The target is proteasome assembly chaperone 4 from Chaetothyriales: MEPSFEPVHISFPLPKHPHLNFHAHLTCYGNCTMVHLTTTDIGEPEGSVPPLGSFVYAMPDMRNDRSVISTALSTSGSSIDYATRMAKILARKMRQPVYVGCSMNFAGTTPEEEMEGLTVAVEQIMQRWNQKEP

The starting antibody Fv, numbered sequentially along each chain, is: VH: QITLKESGPTLVKPTQTLTLTCTVSGFSVTLLGVHWIRQPPGKALEWLGVIYGTGVTNYNAAFMSRLTITKDNSKNQVVLTMNNMDPVDTATYYCARLDALLESRLYWGQGTLVTVSS VL: DIQMTQSPSSLSASVGDRVTITCKASQDIYGDLAWYQQKPGKAPKLLIYDSSKRSTGVPDRFSGSGYGTDFTFTISSLQPEDIATYFCQQFYNLRLTFGQGTKLEIK

Co-folded model of the target and the binder:
């Protein structure tokens, strides 16, 4: 993805919970990327300002192996687990440092439905990340 | 449970247009992408292209002049269209799902053999 | 695009033999490589992902190793049912590319 300071917004409804929308805001700074992940429910307009949530930094160790190093910058309840997982996945796939903020709330969903949502998020984030590269 | 199934004609004459449909269950094509891959008899697999959940496409350069991938969201189907078929295009055609979250493995359809001959 | 060069193109071995197939990527793909088994008339079956991890239900005799550009697939003790074509596939990016395949036959 070419550098841009304007956020790219990705949004989709969860397949089995159409009133629960997943949102990702992606900002590419060239050498690093910021992603904020949140969910909205009934009536929340696209583009509203989400809660801060947990915030994680991750970077790949590209010298010797495929390991990814992560550090929590701010912790907010259970969203730290989602933020850490997503940060590690995205840092590896983007091959650069990533900041991930996460205030997702999956209340009323099953673990399988949560994983489906995260799978869609990763694919759509990476599609937008690679959009201008063949 | 993810399934993909290819359907369409098994015999096409040279110069005709091939249209194949991939019917998907277990995920929505409005959210996740579908790849098309073919294998000529006795030869290596060839990636043809992908359509993402967003509708954005990416094609193998060797085929892009005659290849179109579209989708029908209401039927949860992805459609491959390939113009100007030639006998060298005889192959088994697969649609496939690439899992982007973990392991990045392909889930393959059963494949359909398309023969191009007079 | 990332070229995947696989060798040998064909291989003949006896039951019980150790079989080794190699795959080389034209650029660093880290560990983003899979190995497939394909029998005639069937879709490919995933054996190894992330260069070294066996897929569920795959026998222990199948293994993989490598990182970066050079990868190796091994059958530790060849069985009669292992007659197939084997190939590698990179998943470093979404423009998928495949090795040319290795036809494995039993002497």
């Amino acid at each position: 993805m070419e550098p841009s300071f304007e956020p790219v917004h990705i949004s989709f409804p969860l397949p089995k919970h159409p009133h629960l929308n997943f949102h990702a805001h992606l900002t590419c700074y060239g050498n690093c990327t910021m992603v904020h992940l949140t969910t909205t429910d009934i009536g929340e307009p696209e583009g509203s300002v989400p809660p801060l949530g947990s915030f994680v930094y991750a970077m790949p160790d590209m010298r010797n192996d495929r390991s990814v190093i992560s550090t929590a910058l701010s912790t907010s309840g259970s969203s730290i687990d989602y933020a850490t997982r997503m940060a590690k996945i995205l840092a590896r796939k983007m091959r650069q440092p990533v900041y991930v903020g996460c205030s997702m709330n999956f209340a009323g969903t099953t673990p399988e439905e949560e994983m489906e949502g995260l799978t869609v998020a990763v694919e759509q984030i990476m599609q937008r990340w690679n959009q201008k590269e063949p | 449970q993810i399934t993909l199934k290819e359907s369409g004609p098994t015999l096409v004459k040279p110069t005709q247009t091939l249209t194949l449909t991939c019917t998907v269950s277990g995920f929505s094509v409005t959210l996740l992408g579908v790849h098309w891959i073919r294998q000529p008899p006795g030869k290596a697999l060839e990636w043809l292209g992908v359509i993402y959940g967003t509708g954005v496409t990416n094609y193998n350069a060797a085929f892009m002049s005659r290849l179109t991938i579209t989708k029908d969201n209401s039927k949860n189907q992805v459609v491959l269209t390939m113009n100007n078929m030639d006998p060298v295009d005889t192959a088994t055609y697969y649609c496939a799902r690439l899992d982007a979250l973990l392991e990045s493995r392909l889930y393959w359809g059963q494949g359909t053999l398309v023969t191009v001959s007079s | 695009d990332i070229q995947m060069t696989q060798s040998p193109s064909s291989l003949s071995a006896s039951v019980g033999d150790r079989v080794t197939i190699t795959c080389k990527a034209s650029q660093d793909i880290y560990g983003d490589l899979a190995w497939y088994q394909q029998k005639p008339g069937k879709a490919p079956k995933l054996l190894i992902y992330d260069s070294s991890k066996r897929s569920t239900g795959v026998p222990d005799r199948f293994s993989g190793s490598g990182y970066g550009t050079d990868f190796t697939f091994t059958i530790s003790s060849l069985q009669p049912e292992d007659i197939a074509t084997y190939f590698c596939q990179q998943f470093y990016n979404l423009r998928l590319t495949f090795g040319q395949g290795t036809k494995l036959e039993i002497k």

All structures and outcomes here are model predictions, and none comes from an experiment.

Problem: What happens on mutating Y to L at heavy-chain position 52, in CDR-H2?

Solution: Predicted affinity decreases sharply, and the starting design remains the parent sequence. Heavy-chain Y52 rests against target Q127, whereas the leucine variant cannot be placed reliably on the target. A broad aromatic ring probably offers a surface that the smaller, branched leucine cannot match.

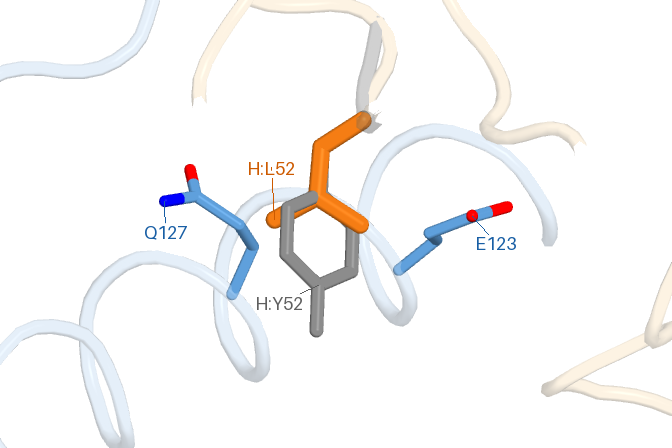
Y (gray) to L (orange) at heavy-chain position 52, overlaid on the parent pose, with target E123 and Q127 in blue. Throughout, dashed lines are the polar contacts of just the one model drawn; a bond that most other predictions lack is treated as absent in the text.

Problem: What is the effect of D to A at light-chain position 32, in CDR-L1?

Solution: The variant is predicted to bind more weakly and is set aside. Light-chain D32 forms a salt bridge with target R92. Alanine has no charge to pair with the arginine, which likely explains the loss, although the variant's own binding geometry is uncertain.

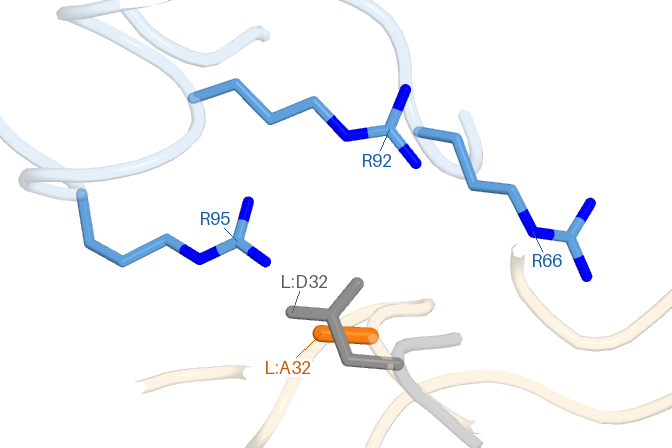
D to A at light-chain position 32, with target R66, R92 and R95.

Problem: How does V to S at heavy-chain position 56, in CDR-H2, fare?

Solution: It ranks about level with the parent sequence, so valine stays. Both side chains only graze target Q127, and so little contact apparently leaves no preference between nonpolar valine and polar serine.

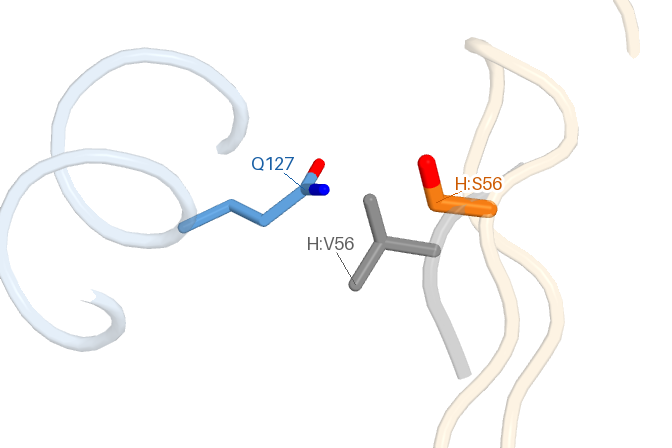
V to S at heavy-chain position 56, with target Q127.

Problem: What follows from D to F at light-chain position 50, in CDR-L2?

Solution: Predicted affinity is essentially unchanged, and the mutation is not kept. The aspartate only brushes target R66 and R92, while phenylalanine lies against R92 and makes a backbone hydrogen bond to R66. Heavy-chain S104 also gains a hydrogen bond to target K93. The contacts do not explain why these additions bring no benefit.

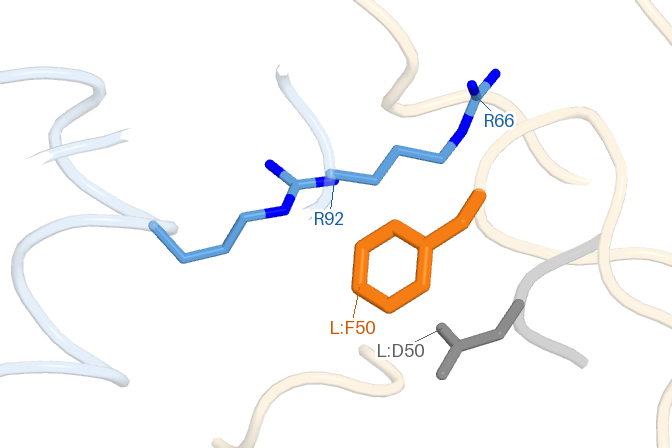
D to F at light-chain position 50, with target R66 and R92.

Problem: What does Y to N at light-chain position 92, in CDR-L3, do?

Solution: The variant is predicted to bind about as tightly, and the parent sequence stands. Tyrosine leans on target R95, which the shorter asparagine hardly reaches. This suggests that the ring's contact contributes little.

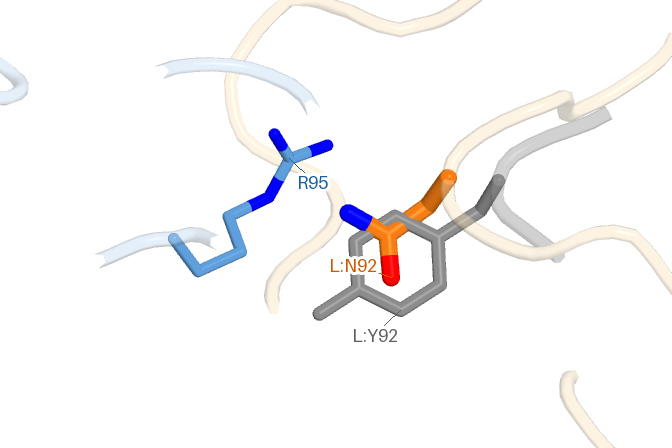
Y to N at light-chain position 92, with target R95.

Problem: How does the design respond to L to D at heavy-chain position 32, in CDR-H1?

Solution: It ranks far lower, so leucine is retained. Heavy-chain L32 sits against target V120 and E123, and with aspartate the model finds no dependable arrangement. A carboxylate here would probably lose water beside the nonpolar valine and be repelled by the glutamate.

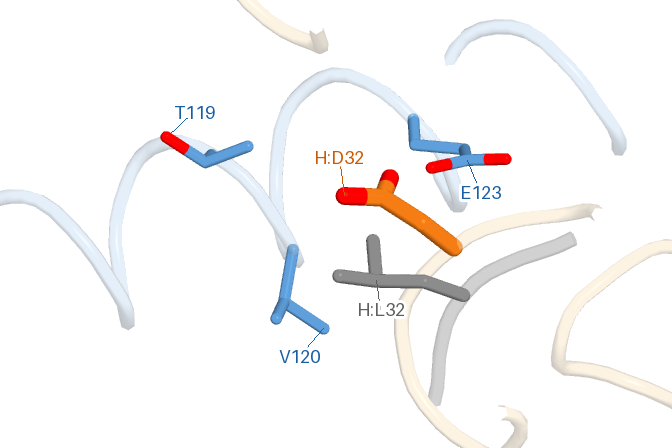
L to D at heavy-chain position 32, overlaid on the parent pose, with target T119, V120 and E123.

Problem: What happens with L to I at heavy-chain position 31, in CDR-H1?

Solution: The variant is predicted to bind much more weakly and is dropped. Leucine nestles among target F12, P15 and V120 and makes a backbone hydrogen bond to target Q124. The isoleucine variant has no well-defined placement. Since both residues are hydrophobic and equal in size, shape is the likely cause: isoleucine branches closer to the backbone.

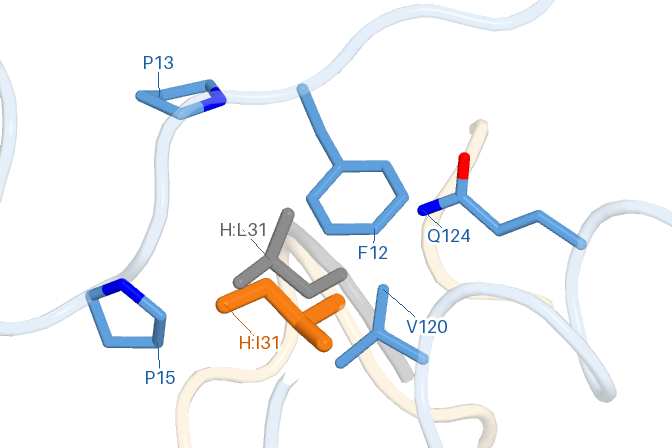
L to I at heavy-chain position 31, overlaid on the parent pose, with target F12, P15, V120 and Q124.

Problem: What is the result of A to R at heavy-chain position 100, in CDR-H3?

Solution: Predicted affinity decreases greatly, and alanine stays. It lies against target E123 and makes a backbone hydrogen bond to target K93. The arginine variant cannot be positioned with confidence, perhaps because its long, charged side chain finds no room where a methyl group fits.

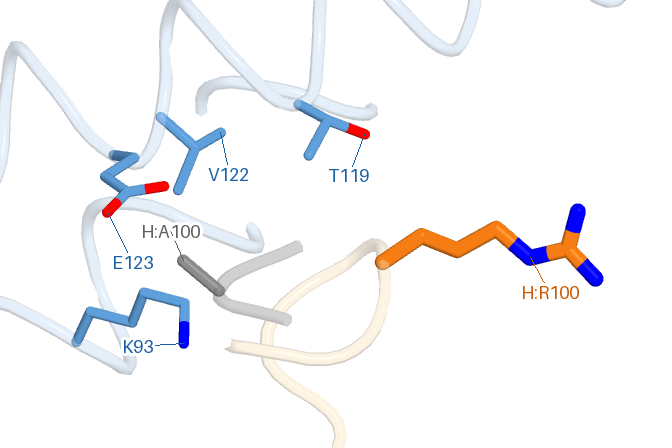
A to R at heavy-chain position 100, overlaid on the parent pose, with target K93, T119, V122 and E123.

Problem: How does Y to E at light-chain position 30, in CDR-L1, compare with the parent sequence?

Solution: The two rank about equally, and tyrosine is kept. Its packing against target R95 gives way to a salt bridge with the same residue, while heavy-chain A100 loses contact with target E123. The gain and losses may simply cancel.

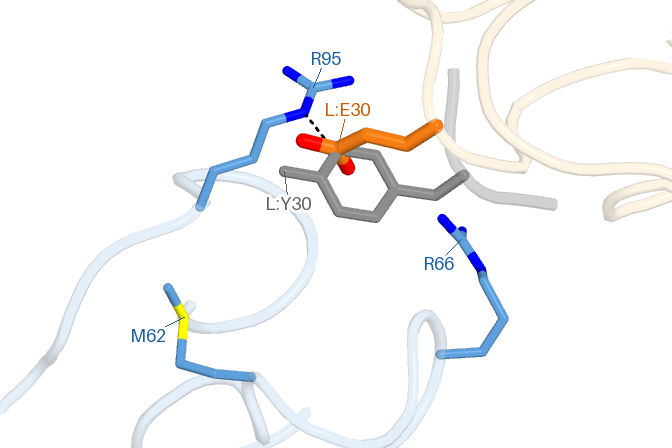
Y to E at light-chain position 30, with target M62, R66 and R95.

Problem: What comes of G to D at heavy-chain position 33, in CDR-H1?

Solution: The variant ranks much lower and is discarded. The glycine backbone hydrogen-bonds to target E123, but no trustworthy complex emerges with aspartate. Adding a side chain plausibly crowds this close approach and brings two negative charges together.

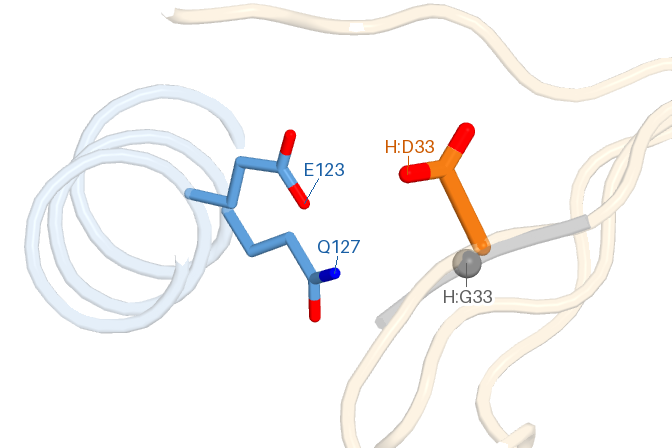
G to D at heavy-chain position 33, with target E123 and Q127.

Problem: What is the effect of Y to E at light-chain position 92, in CDR-L3?

Solution: Predicted affinity increases, and this variant becomes the parent sequence. Glutamate forms a salt bridge with target R95, where tyrosine only packed, and light-chain N93 gains contact with target N130. Because neutral asparagine makes no difference at position 92, the negative charge is the likely source of the gain.

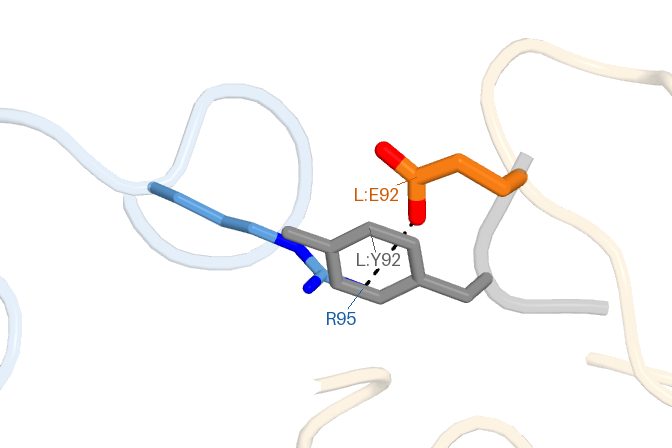
Y to E at light-chain position 92, with target R95.

Problem: How does F to N at heavy-chain position 27, in CDR-H1, fare?

Solution: It is predicted to bind more weakly than the new parent sequence and is not carried forward. Phenylalanine has no consistent contact with the target, and asparagine only skims target E116. Elsewhere, light-chain Y67 loses its hydrogen bond to the backbone of target D65. The effect may be indirect, with the phenylalanine supporting the shape of its loop.

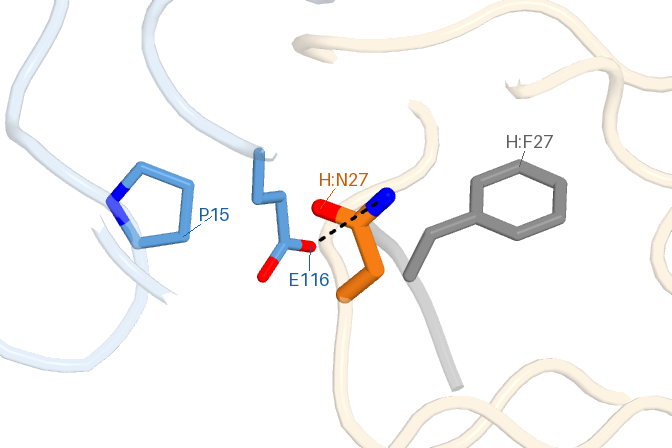
F to N at heavy-chain position 27, with target P15 and E116.

Problem: What does A to R at heavy-chain position 100 do with light-chain E92 present?

Solution: The variant ranks far lower, and alanine again stays. The backbone hydrogen bond to target K93 disappears, and arginine makes only glancing contact with target M115 and T119. Heavy-chain L102 gains packing against K93, but heavy-chain R97 loses its salt bridge to target E123, heavy-chain L101 leaves T119, and light-chain S51 loses its hydrogen bond to target R66. The bulkier residue seems to shift the wider interface.

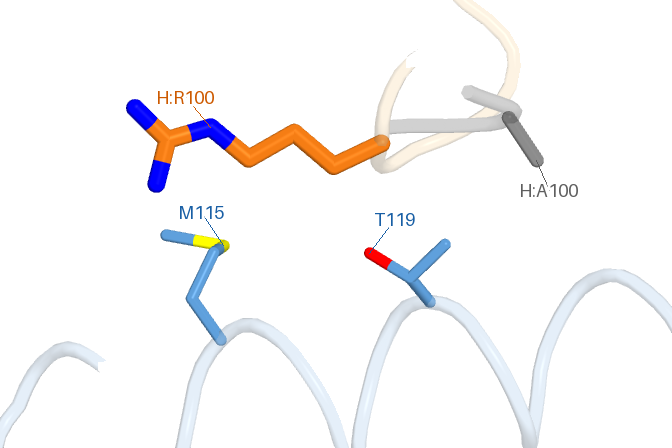
A to R at heavy-chain position 100, with the parent binder overlaid on the variant's pose, beside target M115 and T119.

Problem: What follows from N to D at light-chain position 93, in CDR-L3?

Solution: Predicted affinity decreases, so asparagine remains. It rests on target N130, whereas aspartate holds no lasting contact with the target. The two have similar shapes, which suggests that a neutral amide suits this spot better than a charge.

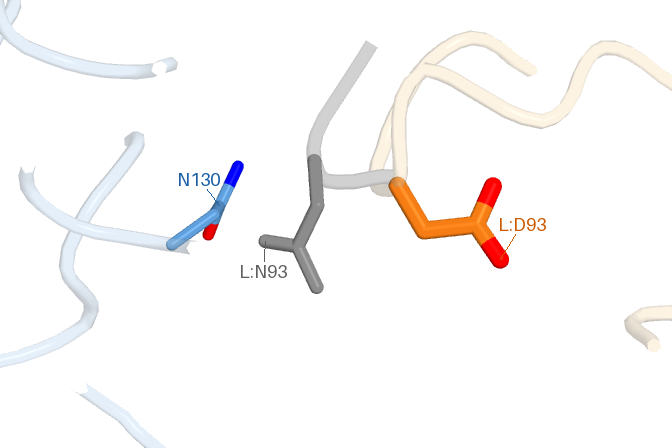
N to D at light-chain position 93, with target N130.

Problem: How does L to I at heavy-chain position 31 behave with light-chain E92 present?

Solution: The variant is predicted to bind far more weakly, leaving the parent sequence unchanged. Leucine here contacts target F12 and V120 and keeps its backbone hydrogen bond to target Q124, while isoleucine again leaves the complex uncertain. The apparent need for leucine's shape holds in both backgrounds.

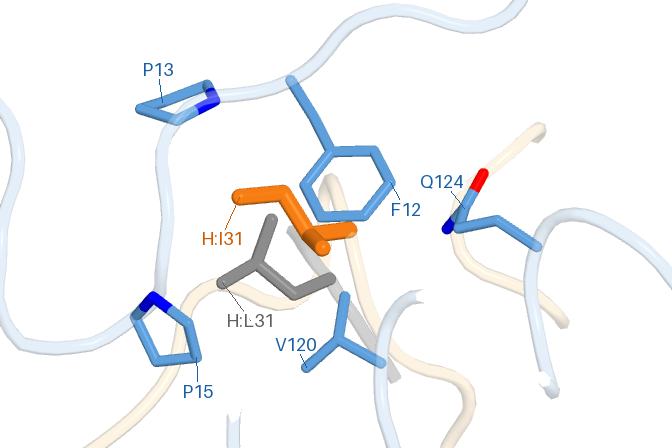
L to I at heavy-chain position 31, with target F12, P15, V120 and Q124.

Problem: What happens on mutating Y to W at heavy-chain position 52, in CDR-H2?

Solution: The variant is predicted to bind more tightly and becomes the parent sequence. Tyrosine covers target Q127, while tryptophan spans both Q127 and E123, a helical turn apart. Light-chain L94 also gains packing against target N130 and Q131 as light-chain N93 releases N130. Given the loss with leucine at heavy-chain position 52, a large, flat aromatic surface appears to suit this helix.

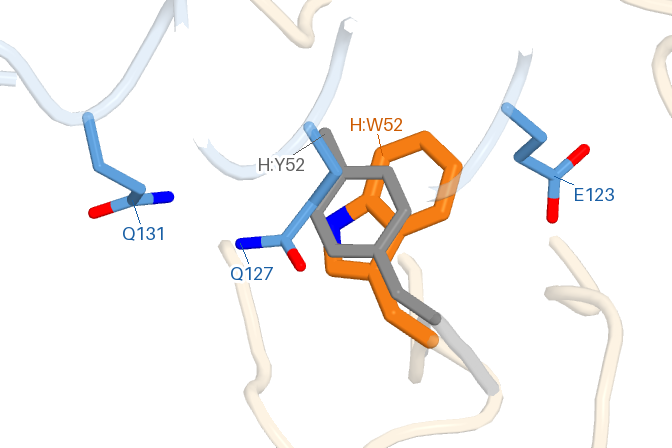
Y to W at heavy-chain position 52, with target E123, Q127 and Q131.

Problem: Which design ranks highest overall?

Solution: It combines Y to E at light-chain position 92 with Y to W at heavy-chain position 52. It ranks far higher than the starting design, and its interface is predicted with confidence.

Its sequence is: VH: QITLKESGPTLVKPTQTLTLTCTVSGFSVTLLGVHWIRQPPGKALEWLGVIWGTGVTNYNAAFMSRLTITKDNSKNQVVLTMNNMDPVDTATYYCARLDALLESRLYWGQGTLVTVSS VL: DIQMTQSPSSLSASVGDRVTITCKASQDIYGDLAWYQQKPGKAPKLLIYDSSKRSTGVPDRFSGSGYGTDFTFTISSLQPEDIATYFCQQFENLRLTFGQGTKLEIK

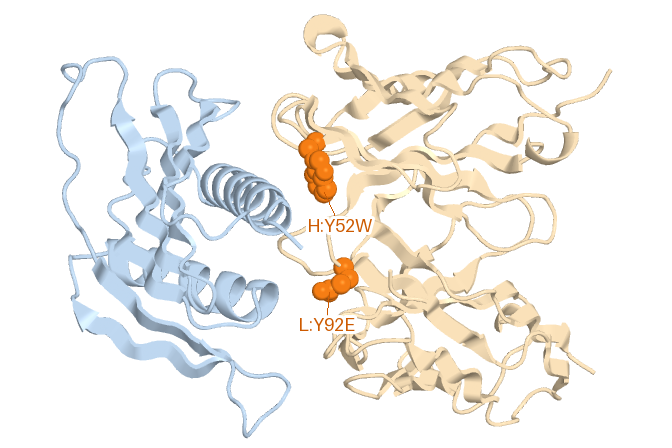
The final complex, with the target pale blue, the binder pale orange and the side chains that differ from the start as orange spheres.

Problem: What does this target want from a binder?

Solution: The predictions favor a heavy chain closely fitted to the target helix bearing V120, E123 and Q127. That means leucines at positions 31 and 32, glycine at 33, a large aromatic at 52 and a small residue such as alanine at 100. Heavy-chain R97 pairs with target E123, and heavy-chain L101 covers target M115, T119 and V122, though neither is tested by mutation.

Around target R92 and R95, the predictions favor well-placed acidic residues, particularly light-chain D32 and E92. Charge does not help everywhere: the mutations at light-chain positions 30 and 50 make little difference, and aspartate at light-chain position 93 ranks lower.

In the heavy chain, the predictions argue against acids at positions 32 and 33, isoleucine at 31, leucine at 52 and arginine at 100. They also favor keeping heavy-chain F27, even though it makes no steady contact with the target.